The starting design is an antibody Fv set against a largely helical surface of a DUF982 domain-containing protein from Mesorhizobium. VH meets a stretch rich in charged residues, while VL rests on a more hydrophobic patch beside it. All statements about structure and binding here come from computation, not measurement.

Target sequence: MNCDRDGSRHSSSERITPLRRCCLRSQGVAVMRDEQFDIPVTIESERIGRPLAVTRTVQAASLLVDKWPDEKRGPKYRAALKAMMDAMEQRRAVGSARRAFAAAAKEADVFVREGRH

Starting design: VH: DVQLQESGPSLVKPSQTLSLTCSVTGDSVSSYSWSWIRKFPGNRLEYMGYVSASGSTYYNPSLKSRISITRDTSKNQYYLDLNSVTTEDTATYYCANRLGSYWGQGTLVTVSA VL: DIVLTQSPATLSVTPGNSVSLSCRASQSVSGLLHWYQQKSHESPRLLIKYVSIRESGIPSRFSGSGSGTDFTLSINSVETEDFGMYFCQQALELPDTFGGGTKLEIK

Co-folded model of the target and the binder:
């Protein structure tokens, strides 16, 4: 969808009906954005040495890619990585992605808490 | 800040083992997953493999029987061993973290009789 | 392996003009696509991660976009320091693969 021009959706408008316009996000363009979690997910492991509050999707994705132990990369890990990508593409609510990351942290036995307490 | 530096020989004879060291400063080698990447003449990049933050390894199938990536947490280093080299292994070798946000300077290794 | 095809192979531009560099993947890379700059005698430098997230310290004239299999690195108002090689990388499916590169050179 193209909110800047008439049209809609993607590169071309096959229909003349103006009904289904999405002006809240770009149609047909995946714009990856760093999104802030609704609440922090705090994790801790021997490698980190202290609690780390994870507050953003890029931060979470980078931890999963670069610092997650291979033996802890189970189904929740894979779901969390996908959820981070989906949230950055605005295809998933940030709260849903945050919960997927928390589940991966529980799977890896590094979860401390969700929230500020 | 994290810094990486490759070291090792610049010339290796065919059939020998190419051995390189990546020295990590500014953080522990246990804090990241670490890659070896090489650039051939003609600007083609090849991902060789990694050692994960937990010590597990991945090797590119194109290299699998010839490559070994290891690390030494007490020296804060990780290593590449590539055995049975040929002139086709002539390349600039880079160490980098898995994400690719930190790279060494690269070291040119020539395989020549 | 996922093949990344970059085009054009060489792009000549006068400083101050804007350019777009293309990277096409043989299959979807699910947002795990990164862009690097490599100048002569330097190591690669991460510019853009996850399609469009600029790495810290990278000038705002660099931007990334794309979806599915087609990705673009854009440089608005090219500066003389921008000349060099540009590579895309996919990190979805092991082994990671790189595009063949686009050389950006002065016209």

Numbering is sequential along each chain rather than by an antibody scheme. Binder residues carry a VH or VL label, and unlabelled ones belong to the target. VH CDR-H1 and CDR-H3 converge on Asp66, and CDR-H2 reaches Arg47 and the stretch from Lys67 to Glu71. VL CDR-L2 covers Met32, Val58, Ala61, Met85 and Met88. Each trial modifies the reference, meaning the best design so far.

## Trial 1

The swap is methionine in place of VH Ser33, a CDR-H1 residue hydrogen-bonded to the Asp66 backbone. Relative to the reference, predicted binding deteriorates sharply. The complex cannot be modelled reliably, leaving the cause open.

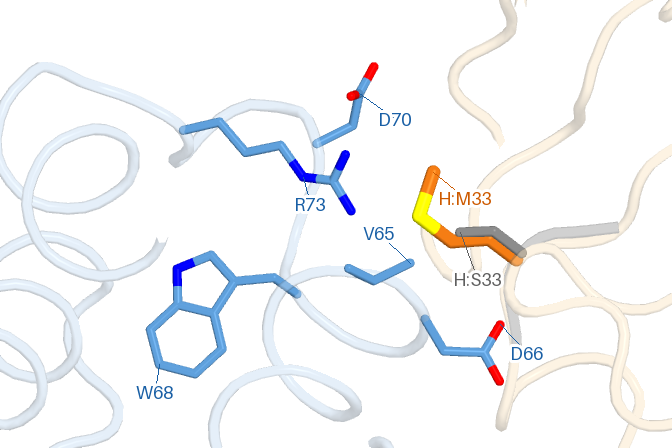
Methionine in place of VH Ser33 near Asp66 and Arg73, with the old side chain gray, the new one orange and target residues blue. Throughout, dashed lines are the polar contacts of just the one model drawn; a bond that most other predictions lack is treated as absent in the text.

## Trial 2

Methionine in place of VH Ser33 is paired with isoleucine in place of VH Ser28, which has no stable target contact. The pair compromises predicted affinity. VH Met33 keeps the main-chain bond to Asp66 and touches Arg73, while VH Ile28 finds no partner. Lost packing on Pro69 and Asp34 may outweigh new VL contacts with Ser62 and Leu81.

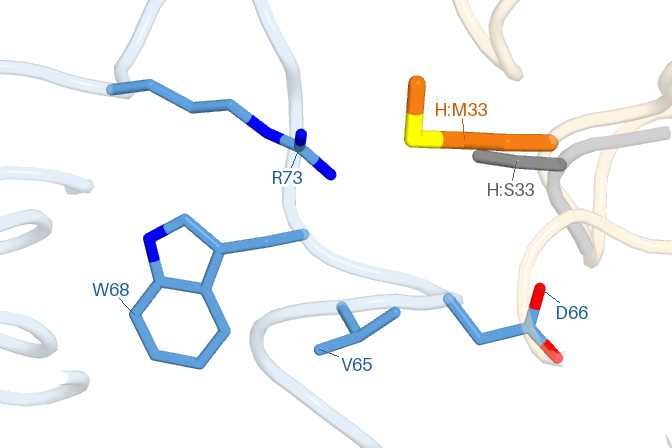
Methionine in place of VH Ser33, with Val65, Asp66, Trp68 and Arg73.

## Trial 3

Aspartate goes in place of VH Val29, a CDR-H1 residue without a lasting target contact. This variant is predicted to bind about as tightly as the reference and is not retained. VH Asp29 forms a salt bridge with Lys67, but VH Ser54 leaves Pro69 and VH Arg98 nears the like-charged Arg73, so the effects may cancel.

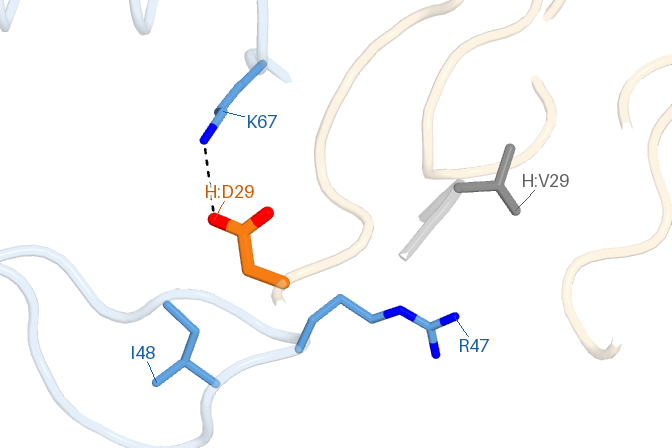
Aspartate in place of VH Val29 near Arg47 and Lys67, with the old binder overlaid on the new pose.

## Trial 4

Aspartate in place of VH Val29 and methionine in place of VH Ser33 join isoleucine in place of VL Ser30, a CDR-L1 residue that grazes Met85. Predicted binding is up, and this design becomes the reference. VH Asp29 pairs with Lys67, VH Met33 lies against Asp66 and Arg73, and VL Ile30 meets Lys82, whose long aliphatic stem suits a hydrophobic neighbor. Neither VH swap helps alone, which suggests a role for VL Ile30 or for the combination.

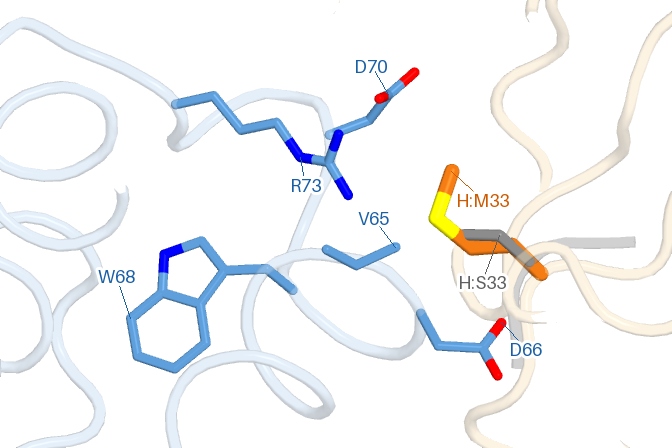
Methionine in place of VH Ser33, with Asp66, Asp70 and Arg73.

## Trial 5

This trial puts histidine in place of VH Ala53, phenylalanine in place of VH Leu99 and isoleucine in place of VL Leu32. The old residues touch Arg47, Asp66, and Leu81 with Met85, respectively. Computed binding deteriorates greatly. No dependable pose emerges; reshaping three contact points at once may spoil the fit, but no single swap can be blamed.

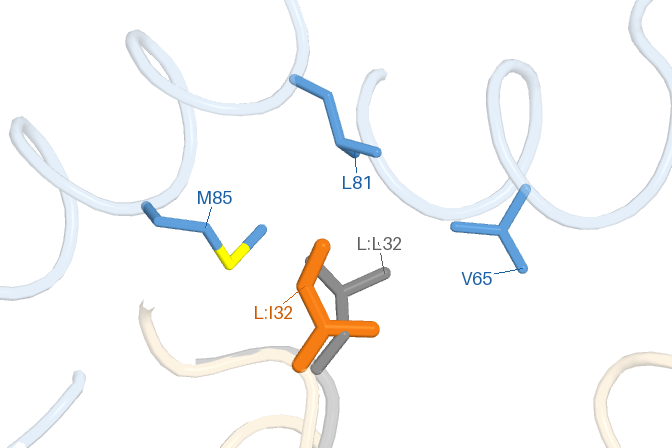
Isoleucine in place of VL Leu32, with Val65, Leu81 and Met85.

## Trial 6

The swaps are alanine in place of VH Tyr50, tyrosine in place of VH Ser54 and threonine in place of VH Arg98. The first two originals hydrogen-bond to Asp70 and Glu71, respectively; the arginine lies against Val65, bonds to Asp66 through its backbone and sits near Arg73. The mutations severely compromise predicted affinity. VH Tyr54 reaches Arg47 and Pro69, and VH Thr98 keeps the backbone bond, but both CDR-H2 hydrogen bonds and the Val65 contact disappear. These losses probably outweigh any relief of repulsion from Arg73.

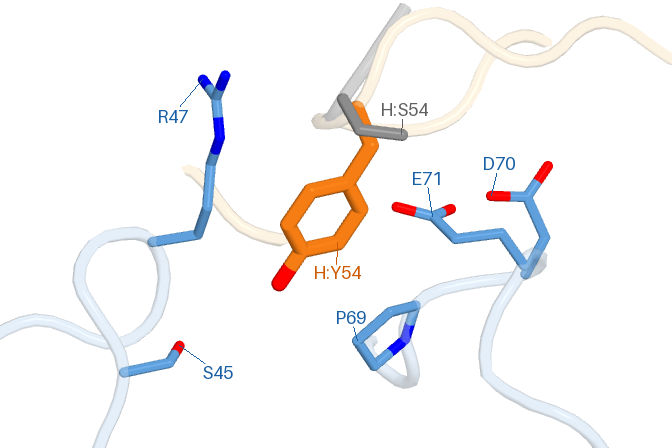
Tyrosine in place of VH Ser54, with Arg47, Pro69, Asp70 and Glu71.

## Trial 7

Glycine in place of VH Asp29, the partner of Lys67, accompanies threonine in place of VL Tyr50, which covers Val58, Ala61, Met85 and Met88 and hydrogen-bonds to Ser62. The variant is expected to bind far less tightly than the reference. Its placement is uncertain, but glycine cannot form the salt bridge, and threonine is probably too small to cover the hydrophobic patch.

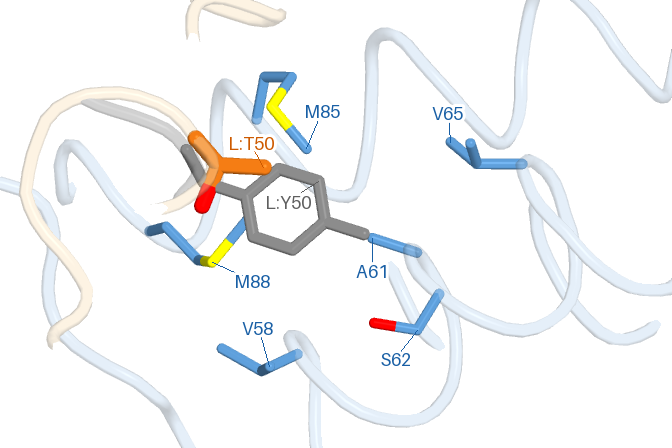
Threonine in place of VL Tyr50 near Val58, Ser62, Met85 and Met88, with the variant overlaid on the earlier pose.

## Trial 8

Asparagine goes in place of both VH Ser31, which touches Lys67, and VL Ser52, which contacts Val31 and Met32. Tryptophan goes in place of VL Tyr50 on the hydrophobic patch. Modelled binding is far down against the reference. Both asparagines preserve the old contacts, and VH Asn31 adds Arg47. VL Trp50 still covers the patch but makes no hydrogen bonds to Ser62, hinting that the tyrosine hydroxyl matters, although the swaps are not separated.

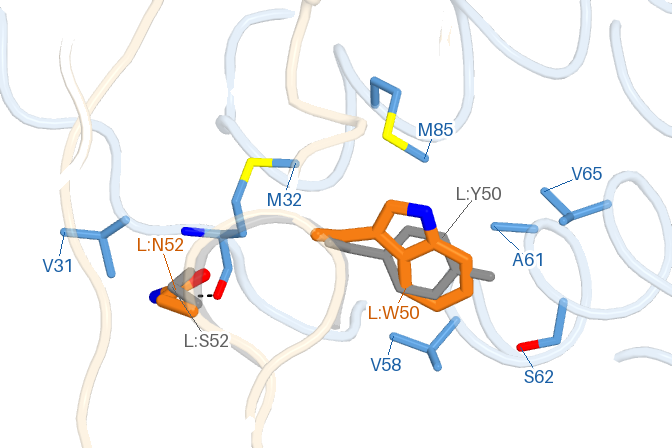
Tryptophan in place of VL Tyr50 and asparagine in place of VL Ser52, with Met32, Ser62 and Met85.

## Trial 9

Tyrosine in place of VH Ala53, which touches Arg47 and bonds to it through the backbone, comes with serine in place of VL Ile30, the neighbor of Lys82. Leucine also goes in place of VL Asp96, which has no regular target contact. Predicted binding deteriorates markedly. VH Tyr53 lies against Arg47 and Pro69 without the backbone bond, VL Ser30 only brushes Met85, and VL Leu96 engages nothing. Losing the Lys82 contact may contribute, as may an indirect effect of VL Leu96 on CDR-L3.

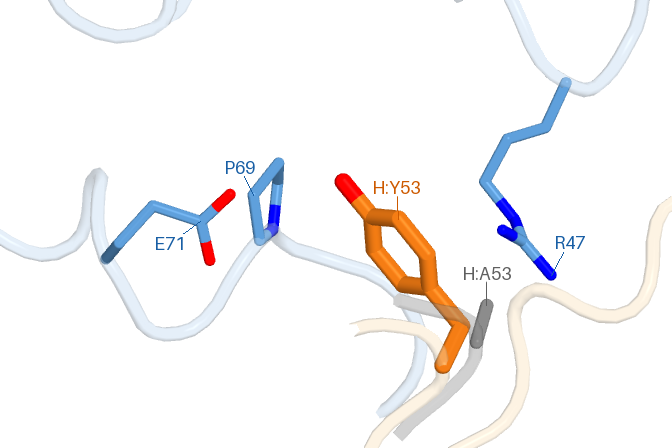
Tyrosine in place of VH Ala53, with Arg47, Pro69 and Glu71.

## Trial 10

Tyrosine in place of VH Ala53, beside Arg47, is now combined with lysine in place of VL Leu94, a CDR-L3 residue lacking a consistent contact. The pair boosts predicted affinity and is carried forward as the reference. VH Tyr53 again meets Arg47 and Pro69, and VL Lys94 forms a salt bridge with Asp70 despite nearby Arg73. VL Leu92 also gains contact with Arg78. Ring packing and charge pairing plausibly both help, and the VL swaps become the likelier cause of the loss in trial 9.

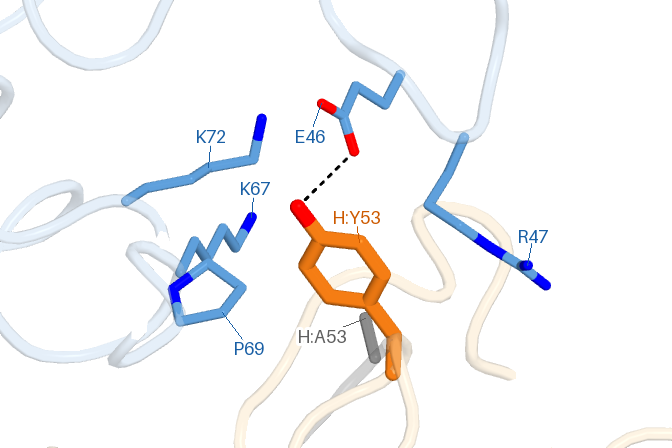
Tyrosine in place of VH Ala53, with Glu46, Arg47, Pro69 and Lys72.

## Trial 11

Lysine goes in place of VH Tyr50, which hydrogen-bonds to Asp70, and valine in place of VH Leu99, which contacts Asp66. The variant is predicted to bind less tightly than the reference. VH Lys50 pairs with Asp70 close to Arg73, and VH Val99 touches Val65 and Asp66, but the Lys67 salt bridge and CDR-H2 packing on Pro69 are lost. With VL Lys94 already serving Asp70, another positive charge here may be excessive.

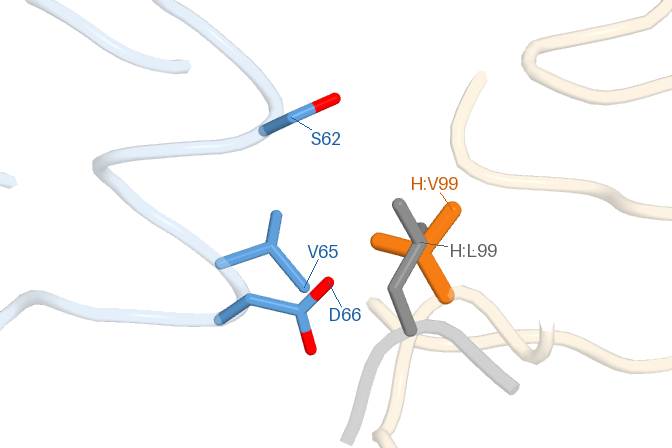
Valine in place of VH Leu99, with Ser62, Val65 and Asp66.

## Trial 12

The swaps are isoleucine in place of VH Tyr32, which lies over Asp66 and Lys67, and asparagine in place of VL Ile30, which rests on Lys82. Computed binding is down steeply. VH Ile32 scarcely reaches either residue, VL Asn30 merely skims Met85, and CDR-L3 loses its packing and salt bridge with Arg78. Weaker contact by both chains probably explains the drop.

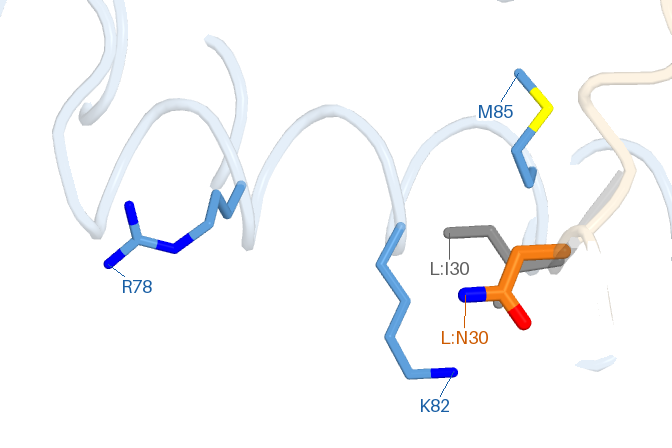
Asparagine in place of VL Ile30, with Arg78, Lys82 and Met85.

## Trial 13

Threonine goes in place of VH Tyr53, whose ring contacts Arg47 and Pro69. Relative to the reference, predicted binding deteriorates. VH Thr53 makes only a marginal contact with Pro69, and a new hydrogen bond from VH Ser31 to Lys67 does not compensate. This single swap suggests that the tyrosine's reach and flat surface contribute.

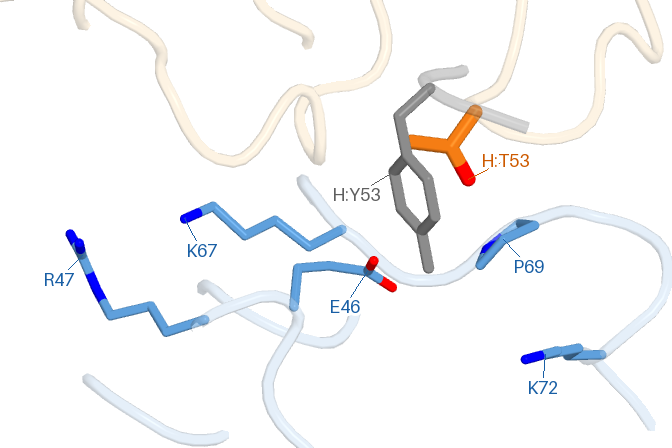
Threonine in place of VH Tyr53, with Arg47, Lys67 and Pro69.

## Trial 14

Serine goes in place of VL Ala91, a CDR-L3 residue with no persistent target contact. The mutation boosts predicted affinity and enters the reference. VL Ser91 lightly touches Val65, and VH Leu99 gains packing on Ser62. These small changes do not fully explain the gain, which may reflect a subtle adjustment of the loops.

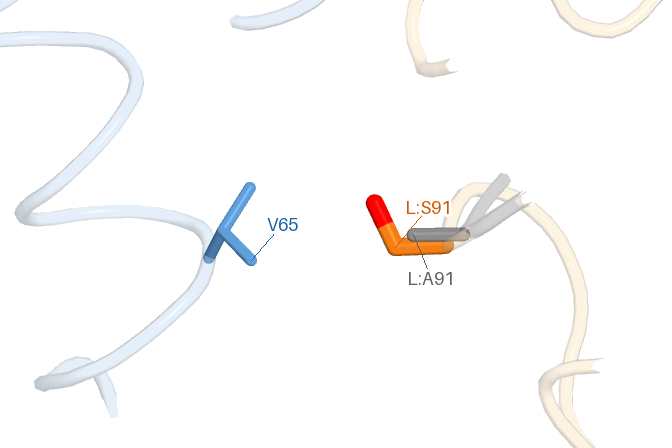
Serine in place of VL Ala91, with Val65.

## Trial 15

Glutamate goes in place of VL Ser91, at the edge of Val65. The variant is expected to bind less tightly than the reference. VL Glu91 hardly touches Val65 and finds no charged partner on the target. CDR-H3 loses its Ser62 contact and a hydrogen bond to the Val65 backbone, while CDR-H1 both gains and loses contacts. A longer, charged side chain may disturb the neighboring loop.

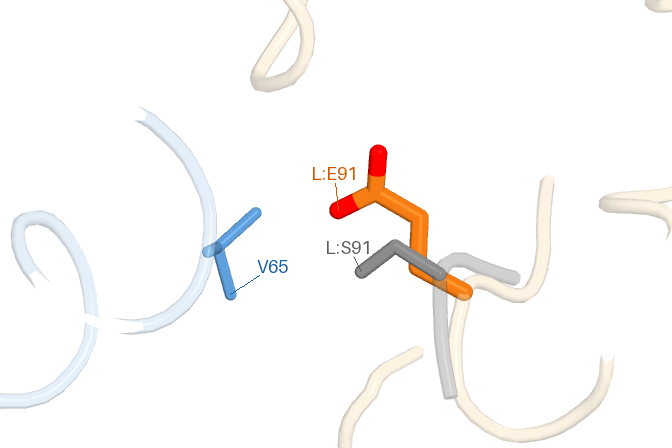
Glutamate in place of VL Ser91, with Val65.

## Trial 16

Glycine goes in place of VL Ser52, which lies against Val31 and Met32 and hydrogen-bonds to the Met32 backbone. Predicted binding is essentially flat, and the reference keeps serine. VL Gly52 retains only a faint contact with Met32, so the serine's interactions apparently add little.

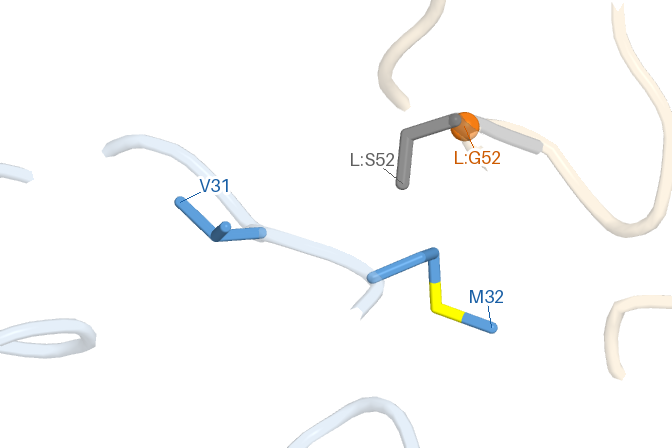
Glycine in place of VL Ser52, with Val31 and Met32.

## Trial 17

Leucine in place of VH Asp29, the partner of Lys67, accompanies phenylalanine in place of VH Tyr53, which in the current reference touches Glu46 and Pro69 and hydrogen-bonds to Lys72. Modelled binding deteriorates greatly. VH Leu29 loses hold of the target, VH Phe53 keeps only Pro69, and the CDR-H3 bond to Val65 disappears. Removing the polar partners of both lysines is the likely cost, though their shares are unknown.

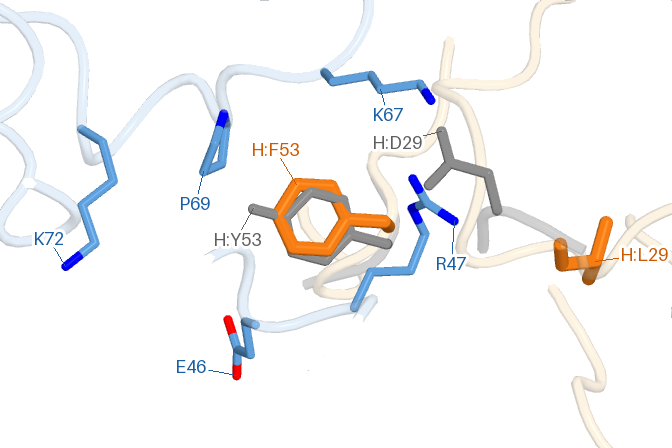
Phenylalanine in place of VH Tyr53 and leucine in place of VH Asp29, with Glu46, Lys67, Pro69 and Lys72.

## Final design and target preferences

The best design is that of trial 14, predicted to bind far better than the start, with a confidently modelled interface. Its swaps give VH Asp29, Met33 and Tyr53, and VL Ile30, Ser91 and Lys94.

Final design: VH: DVQLQESGPSLVKPSQTLSLTCSVTGDSDSSYMWSWIRKFPGNRLEYMGYVSYSGSTYYNPSLKSRISITRDTSKNQYYLDLNSVTTEDTATYYCANRLGSYWGQGTLVTVSA VL: DIVLTQSPATLSVTPGNSVSLSCRASQSVIGLLHWYQQKSHESPRLLIKYVSIRESGIPSRFSGSGSGTDFTLSINSVETEDFGMYFCQQSLEKPDTFGGGTKLEIK

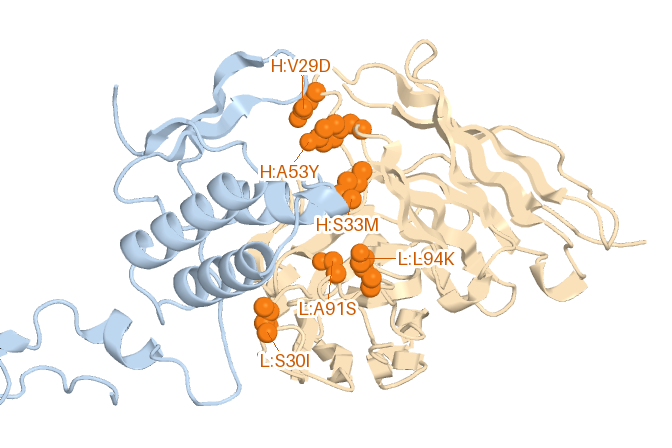
The whole final complex, with the target pale blue, the binder pale orange and side chains that differ from the start as orange spheres.

On the charged stretch, the predictions favor hydrogen bonds to Asp66 from VH positions 33, 97 and 98, with tyrosines at VH 32 over Asp66 and Lys67, VH 50 at Asp70, and VH 53 at Pro69 and Lys72. They also favor a small hydrogen-bonding residue at VH 54 for Glu71, and complementary charges: VH Asp29 for Lys67, VL Lys94 for Asp70 and VL Glu93 for Arg78. On the hydrophobic side, they favor VL Tyr50, which both covers the patch and bonds to Ser62, a hydrophobic side chain at VL 30 against Lys82, and a small polar one at VL 91. VL 52 tolerates glycine.

The predictions disfavor replacing the contact tyrosines, a small polar residue at VL 30, glutamate at VL 91, and methionine at VH 33 without its accompanying swaps. A new salt bridge alone need not improve predicted binding. Most of these preferences rest on combined swaps; the most direct evidence concerns VH 53 and VL 91.